User: Here is the target, a type I restriction-modification DNA specificity domain-containing protein from Francisella: MRQKLDSVAKIFIGVATARYKYNPSKGKEDKRSYLLFSQNMLSDTGILQMYQPDTFIASKDLSFSCTQEGDIIFGLRKPNGAVYIDKNHTNLLVQSYMAIIRCNTDIILPEYLAFRLNTSDIQNQLQKDIQGGTAIQLLKIQSLKEVVIDIPNIEKQKQLISVLKTGYSEIQVLEQIIQHKQQLLKSII
And here is the starting nanobody: EVQLVESGGGQVETGGSLRLSCQASGSTLVINRMAWFRQRPGKEREFVATILIKSGAATYGSSVKGRFTISRDNAKSTVYLQMNSLKPEDTAVYYCYASGKYFNSWGQGTQVTVSS

Folding the sequences together gives this model.
């Protein structure tokens, strides 16, 4: 069944951090410390890449824009990758060039959605909004909300997740073989 | 799936040393990076050190730089964290982390307690 992303998930932009930067000269602001979700944690495989996160000192409570288990974080700036948030990657403050996607899990599994958003079908839908002849720096959140996604039943989604995980394992082995052959050829000289 | 097993935690006095180990097993997946994070009581998990497996290049958190050293033994699929000049504030659960193109994985953690 094909549905708009907005019909099966809550989608909102991360925080414009400059607006909430702690300023000690303003007296008794409510000082809060957050670890930032950075652009380089995104990938096109759905797998979060944990790097040394930067610290942001905020003037107010921004916990509503921090990652929660089951979230998908989507890059509004190219590359437009999506990653799934598990229990080990919560409480990272999401910035305004990324979107937070919170699924209705009765309809769509977060892990399935993260894989689906990285497919060429979805990426091509998003490229239509960019190909207007100008260099677009940021994808509009409304364009993400209007993406049409194929949403099979939950059991089919689980099967597809399993197939994709197996496929990535096979690709990894093939990449190792290619690397070893390239290294061998370089050593013959 | 990559499995990570930490060892070497324990109790030590201020100024002492400990060496943590993290062995990766159970997969043909290529590991590009391994790291140590720690979680102090009542605090968020924080970065300690990372190493690129291929090059050996290492980066450290500011609170541990000069005292801690991350190293690798690729033949054993193991990384180490040498912790010198330990302080009570280094008391934490230390977690191993590994990532590659198609996975990330966290260990279960090992307790380090630095007594005064």
């Amino acid at each position: 069944m094909r549905q708009k992303l907005d019909s099966v998930a809550k989608i909102f932009i991360g925080v414009a951090t400059a607006r909430y930067k702690y300023n000690p000269s303003k007296g008794k602001e409510d000082k809060r410390s957050y670890l930032l979700f950075s652009q380089n944690m995104l990938s096109d495989t759905g797998i979060l890449q944990m790097y040394q996160p930067d610290t942001f000192i905020a003037s107010k409570d921004l916990s509503f824009s921090c990652t929660q288990e089951g979230d998908i974080i989507f890059g509004l700036r190219k590359p437009n990758g999506a990653v799934y948030i598990d229990k080990n990657h919560t409480n990272l403050l999401v910035q305004s060039y990324m979107a937070i996607i919170r699924c209705n899990t009765d309809i769509i599994l977060p892990e399935y959605l993260a894989f689906r958003l990285n497919t060429s079908d979805i990426q091509n839908q998003l490229q239509k909004d960019i190909q207007g002849g100008t260099a677009i720096q940021l994808l509009k959140i409304q364009s993400l909300k209007e993406v049409v996604i194929d949403i099979p039943n939950i059991e089919k989604q689980k099967q597809l997740i399993s197939v994709l995980k197996t496929g990535y394992s096979e690709i990894q082995v093939l990449e190792q073989i290619i690397q070893h052959k390239q290294q061998l050829l370089k050593s013959i000289i | 799936e990559v499995q990570l097993v930490e060892s070497g935690g324990g109790q030590v006095e201020t100024g002492g040393s400990l060496r943590l180990s993290c062995q990766a097993s159970g997969s043909t997946l290529v590991i590009n990076r391994m790291a140590w994070f720690r979680q102090r009581p009542g605090k968020e998990r924080e970065f300690v050190a990372t190493i690129l497996i291929k090059s050996g290049a290492a980066t450290y958190g500011s609170s541990v730089k000069g005292r801690f050293t991350i190293s690798r033994d690729n033949a054993k699929s193991t990384v180490y964290l040498q912790m010198n000049s330990l302080k009570p504030e280094d008391t934490a659960v230390y977690y191993c982390y590994a990532s590659g193109k198609y996975f990330n994985s966290w260990g279960q953690g090992t307790q380090v307690t630095v007594s005064s």
Where do they meet?

Advisor: Mainly at the target's T45–D54 loop and its helix from Y168 onward. The nanobody's CDR3 reaches both, CDR1 touches the helix and target Y51, and framework aromatics lie against the loop. Numbering is sequential along each chain, not an antibody scheme. All structures and binding effects here are computed, not measured.

User: The starting nanobody is our reference, and every edit is to the binder. How would you characterise the impact of R33Y/Y102L on the bound state?

Advisor: It is predicted to be greatly destabilised. In the reference, R33 in CDR1 rests against target Y51, while Y102 in CDR3 nestles among target T45, Y168, I171 and Q172 and hydrogen-bonds to E175. The candidate has no reliable pose. Leucine may fill that site poorly, though R33Y could also contribute.

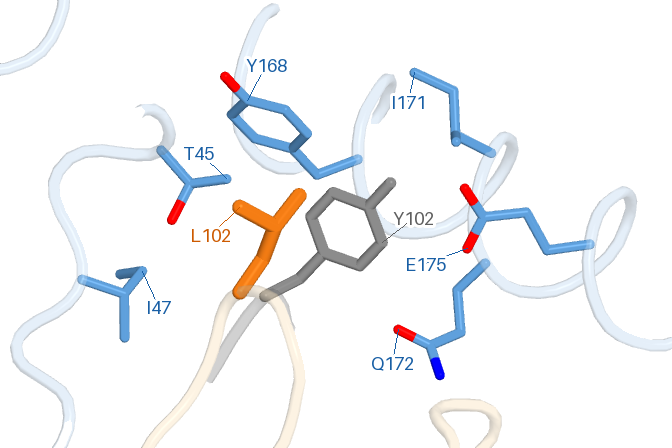
Y102L overlaid on the reference pose near target T45, Y168 and E175, with the old side chain gray, the new one orange and target residues blue. Throughout, dashed lines are the polar contacts of just the one model drawn; a bond that most other predictions lack is treated as absent in the text.

User: Is T59I/Y102R a stronger or weaker binder than the reference?

Advisor: Much weaker, by prediction, with no dependable pose. T59 in CDR2 only grazes target Q52, so suspicion falls on Y102R, which puts a flexible, charged chain where a ring sits against target Y168 and I171.

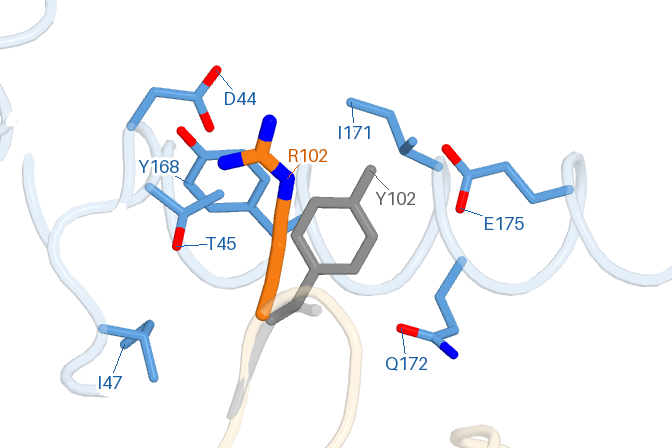
Y102R overlaid on the reference pose near target Y168, I171 and E175.

User: What's the binding outcome of V30L/G100S?

Advisor: No meaningful shift is predicted, so the reference stays. Leucine in CDR1 keeps valine's contacts with target Q172 and Q176 and adds E175. In CDR3, however, position 100 loses its backbone hydrogen bond to target Q49, and binder Y97 lets go of target M50. Gains and losses may cancel.

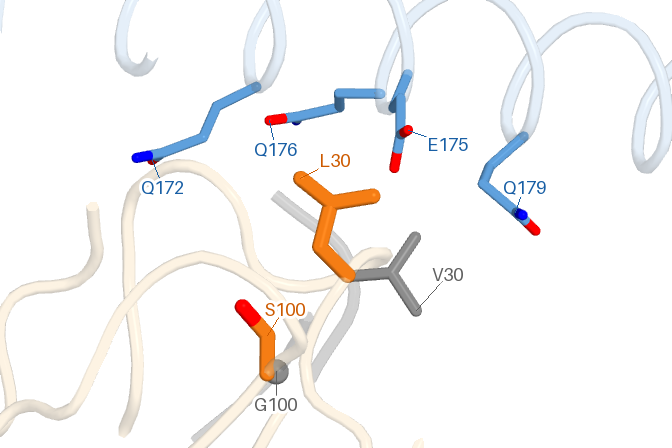
V30L/G100S near target Q172, E175 and Q176, with the old binder overlaid on the new pose.

User: Might K54S/F103L be expected to bind more poorly?

Advisor: No, binding should be similar, and the reference stands. Position 54 in CDR2 gives up a faint touch on target Q179, while 103 in CDR3 moves from grazing target I47 to resting on Q172. Binder K101 and Y102 lose their salt bridge and hydrogen bond to target E175, suggesting those links are replaceable.

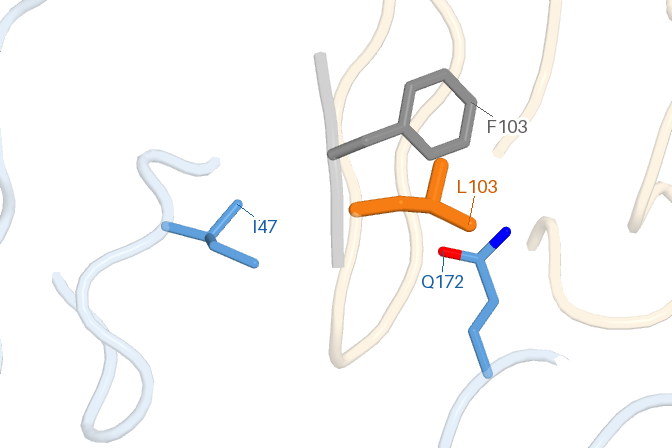
F103L beside target I47 and Q172.

User: How does V30W/Y102E affect the bound state?

Advisor: It is computed to be strongly destabilised, and the pose is uncertain. Glutamate replaces the Y102 ring with a negative charge near target E175, which could repel it. Tryptophan may also be too bulky for valine's place against target Q172 and Q176.

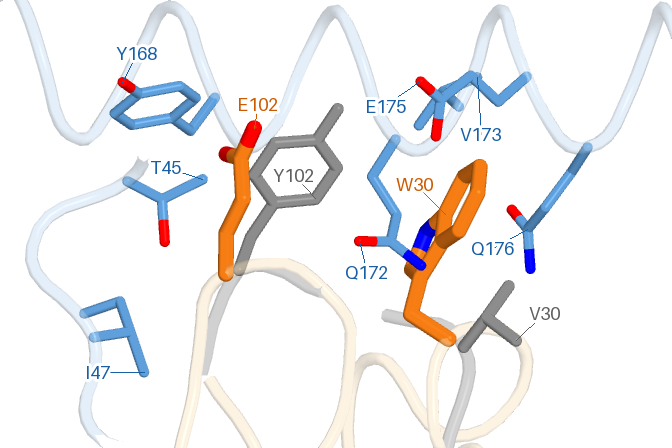
Y102E and V30W overlaid on the reference pose near target Y168, Q172, E175 and Q176.

User: Does L29R/Y102F bind more strongly or more weakly?

Advisor: Far more weakly, the prediction says, without a trustworthy pose. Phenylalanine keeps the ring but lacks the hydroxyl. Since K54S/F103L tolerates losing the bond to target E175, that loss alone is a weak explanation. Charged arginine in place of L29, which leans on target Q172 from CDR1, may matter too.

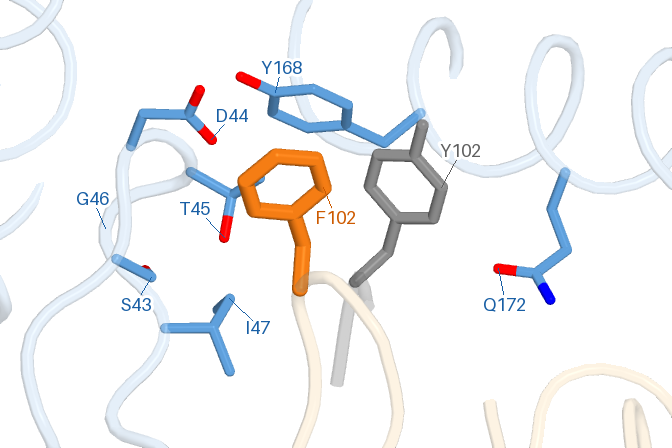
Y102F overlaid on the reference pose near target T45, Y168 and Q172.

User: What's the outcome of G100H/K101A?

Advisor: A large predicted reduction in binding, with no settled pose. In the reference, these CDR3 backbones hydrogen-bond to target Q49 and T45. Histidine may crowd the loop where serine seems tolerable, and alanine cannot make lysine's salt bridge to target E175.

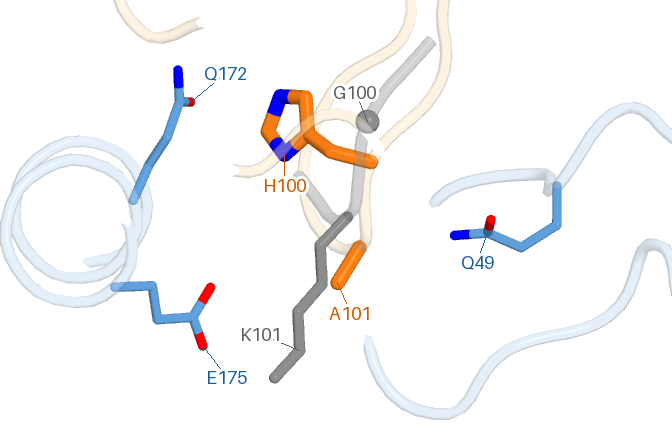
K101A and G100H near target Q49, Q172 and E175.

User: Should we expect R33S/T59R to bind more poorly?

Advisor: No, it should bind far better, and it becomes the reference. Where R33 simply rests on target Y51, the small serine hydrogen-bonds to that residue's backbone. Where T59 grazes target Q52, arginine lies along it and forms a salt bridge with target D54. The pose shifts: binder F37 moves from target M50 to Y51, and binder V30 leaves the helix. A shorter residue at 33 may let the loop approach while arginine reaches the acid, but neither edit can be credited alone.

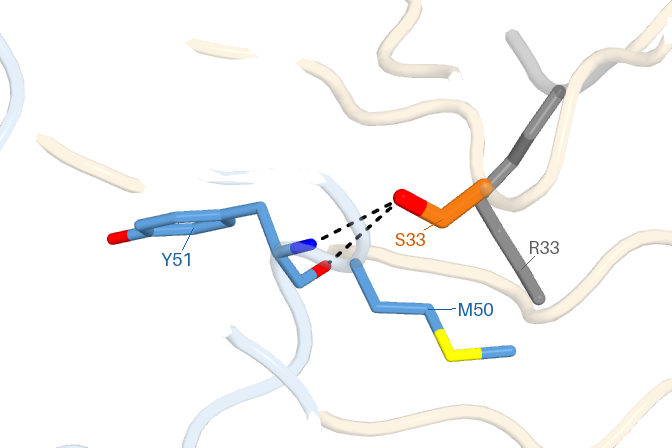
R33S beside target M50 and Y51.

User: What does S99T/Y102R do to the bound state?

Advisor: It is predicted to destabilise it severely, leaving no credible pose. S99 in CDR3 hydrogen-bonds to the backbone of target Q49 and Y51, where threonine's extra methyl may not fit. Arginine again removes the Y102 ring from its site by the helix.

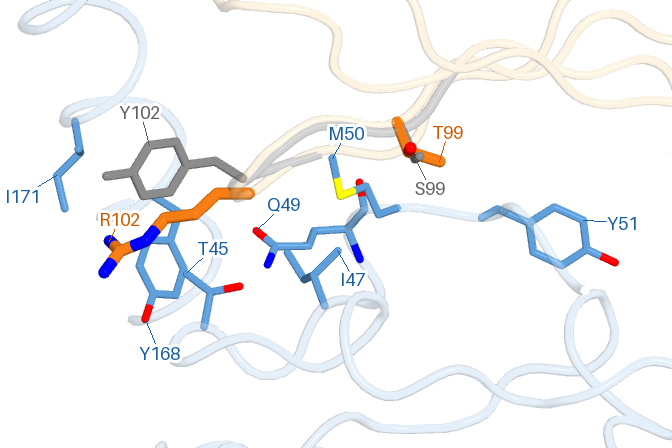
Y102R and S99T overlaid on the reference pose near target Q49, Y51, Y168 and I171.

User: Is L29V/F103W stronger or weaker than the reference?

Advisor: Much weaker in the prediction, with the pose unresolved. Valine shortens a side chain that reaches target Q172, and tryptophan enlarges one that only brushes target I47 and Q172. Those modest contacts don't readily explain so large a drop.

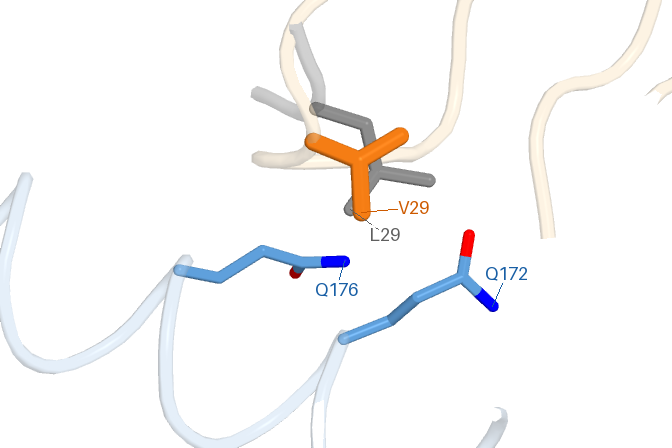
L29V overlaid on the reference pose near target Q172 and Q176.

User: What happens to binding with T50V/S99P?

Advisor: A steep reduction is predicted, and no reliable pose emerges. Binder T50 in CDR2 and S99 both hydrogen-bond to the backbone of target Y51. The edits remove both hydroxyls, and proline also constrains CDR3, so the grip on the target loop probably suffers.

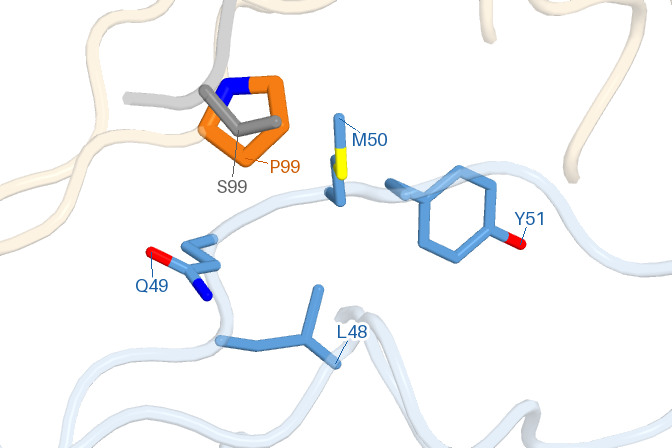
S99P overlaid on the reference pose near target Q49, M50 and Y51.

User: Might G26P/N32Q bind more poorly?

Advisor: No, it is expected to bind better, and it is the new reference. Both edits lie in CDR1. Glycine makes no lasting contact, whereas proline sits against target Q176 and may stiffen its own loop. Glutamine, one carbon longer than asparagine, keeps the contact with target M50 and adds hydrogen bonds to its backbone and to target Q49. Binder V30 returns to the helix and L29 slides to target Q179, while binder Y102 loses target E175. The gain belongs to the pair.

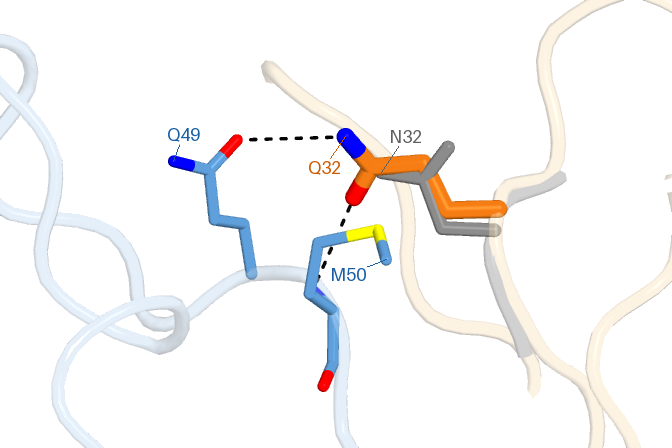
N32Q beside target Q49 and M50.

User: How would you describe the effect of V30I/L52V on the bound state?

Advisor: It is modelled as greatly destabilised. Isoleucine adds target Q172 to its contacts with E175 and Q176, and valine in CDR2 adds target Y51 to Q52. Yet binder S33 loses its hydrogen bond to the target Y51 backbone, and binder Q32 stops nestling against target M50. The loop may be seated less well, though the contacts hardly explain the size of the drop.

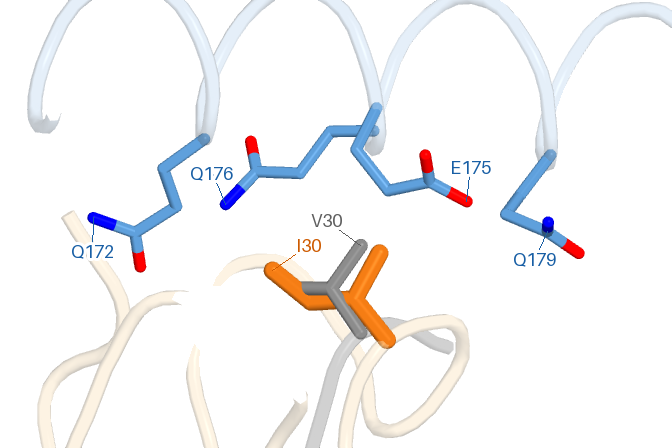
V30I beside target Q172, E175 and Q176.

User: Is S99V/G100S a stronger binder or a weaker one?

Advisor: Far weaker, as computed, with no convincing pose. S99 now bonds to the backbone of target M50 and Y51, and valine has no hydroxyl to offer. G100 merely skims target L48 and Q49, and serine there is tolerated in an earlier candidate, so S99V is the likelier cause.

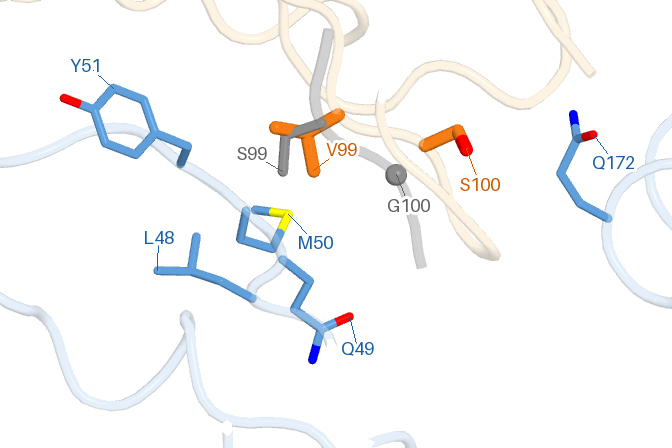
S99V and G100S overlaid on the reference pose near target Q49, M50 and Y51.

User: What's the binding outcome of S33Y/N104H?

Advisor: A large predicted reduction. Tyrosine touches target M50 and Y51 and bonds to both backbones, more than serine does. Histidine in CDR3 meets target I47, L48 and H89 but loses asparagine's hydrogen bond to the L48 backbone. Binder F37 and F47 also leave target Y51. The larger side chains may gain local contacts at the cost of the overall fit.

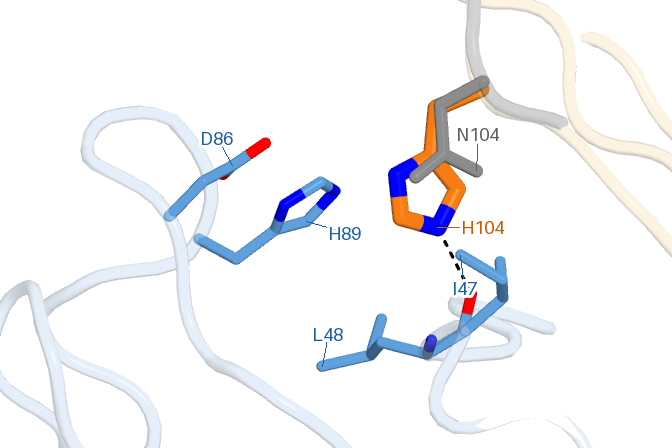
N104H beside target I47, L48 and H89.

User: Would Q32K/T50R be expected to bind more poorly?

Advisor: Yes, much poorer binding is expected. Lysine only brushes target Q49, losing glutamine's bonds to Q49 and M50. Arginine trades threonine's bond to the target Y51 backbone for one to Q52, and binder S33 loses its Y51 bond too. Long, charged side chains seem ill suited to these close polar contacts.

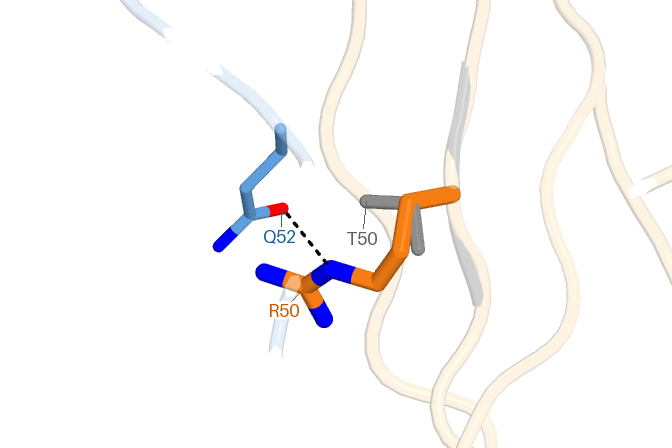
T50R beside target Q52, with the old binder overlaid on the new pose.

User: What is the impact of L29N/A35K on the bound state?

Advisor: Heavy destabilisation is predicted, and the pose is undetermined. Binder A35 in CDR1 sits against target Y51, probably leaving little room for lysine. Asparagine also shrinks the nonpolar surface that L29 lays on target Q179 and Q183.

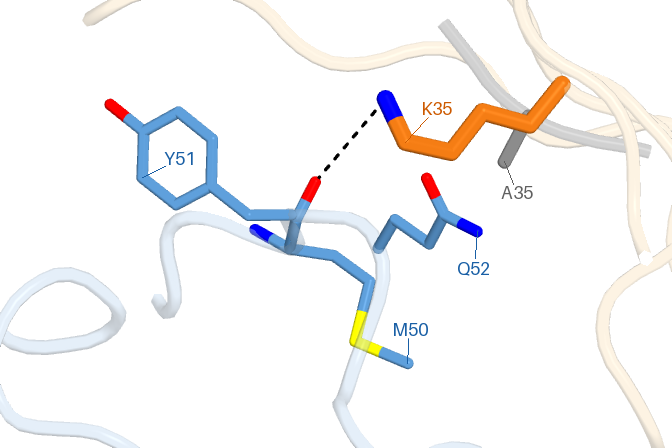
A35K beside target M50, Y51 and Q52.

User: Is L52K/S99D stronger or weaker?

Advisor: Much weaker, by prediction. Lysine gives up leucine's contact with target Q52 and scarcely reaches Y51. Aspartate keeps a bond to the target M50 backbone but loses the one to Y51, as does binder S33. Unlike serine, a carboxylate cannot donate a hydrogen bond, which may matter here.

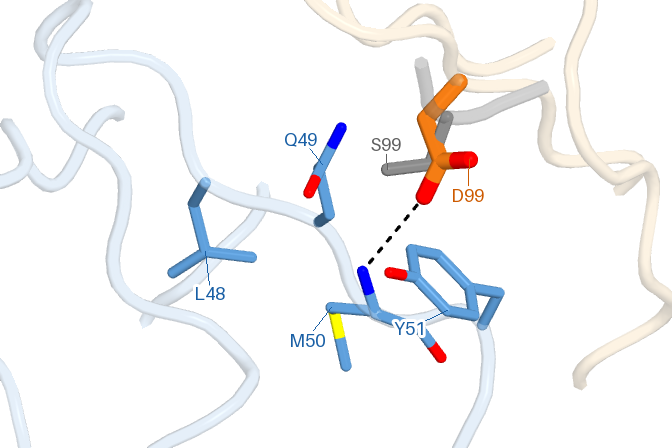
S99D beside target Q49, M50 and Y51.

User: Which design is best overall?

Advisor: The one carrying G26P/N32Q/R33S/T59R. It has a confidently modelled interface and is predicted to bind far better than the start.
Its sequence is: EVQLVESGGGQVETGGSLRLSCQASPSTLVIQSMAWFRQRPGKEREFVATILIKSGAARYGSSVKGRFTISRDNAKSTVYLQMNSLKPEDTAVYYCYASGKYFNSWGQGTQVTVSS

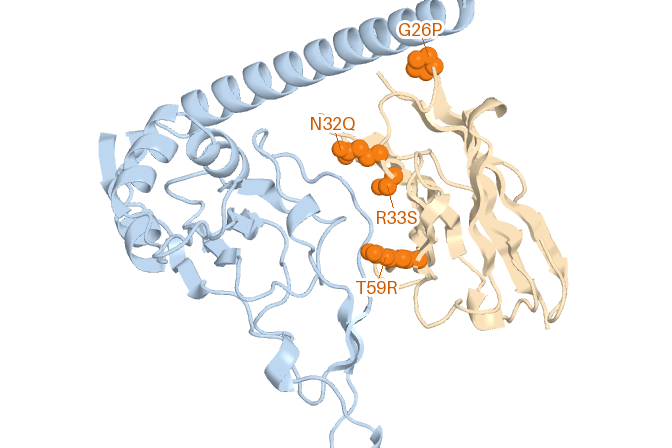
The final complex, with the target pale blue, the binder pale orange and side chains that differ from the start as orange spheres.

User: So what does this target want from a binder?

Advisor: The predictions favor close hydrogen bonding to the backbone of the target's L48–Q52 stretch. The binder supplies it through small hydroxyl residues at 33, 50 and 99, and amides at 32 and 104. Binder A35, F37, F47 and Y97 surround target Y51, L52 rests on target Q52, and arginine at 59 pairs with target D54.

Along the target helix, they favor tyrosine at binder 102 against Y168, I171 and Q172, with nonpolar P26, L29 and V30 farther along. Bonds to target E175 appear dispensable.

They disfavor replacing binder S99 or Y102, adding bulk or charge at 32, 35 or 50, and gaining contacts at the expense of the loop's backbone bonds. Every candidate carries two edits, so these preferences for individual positions remain inferences.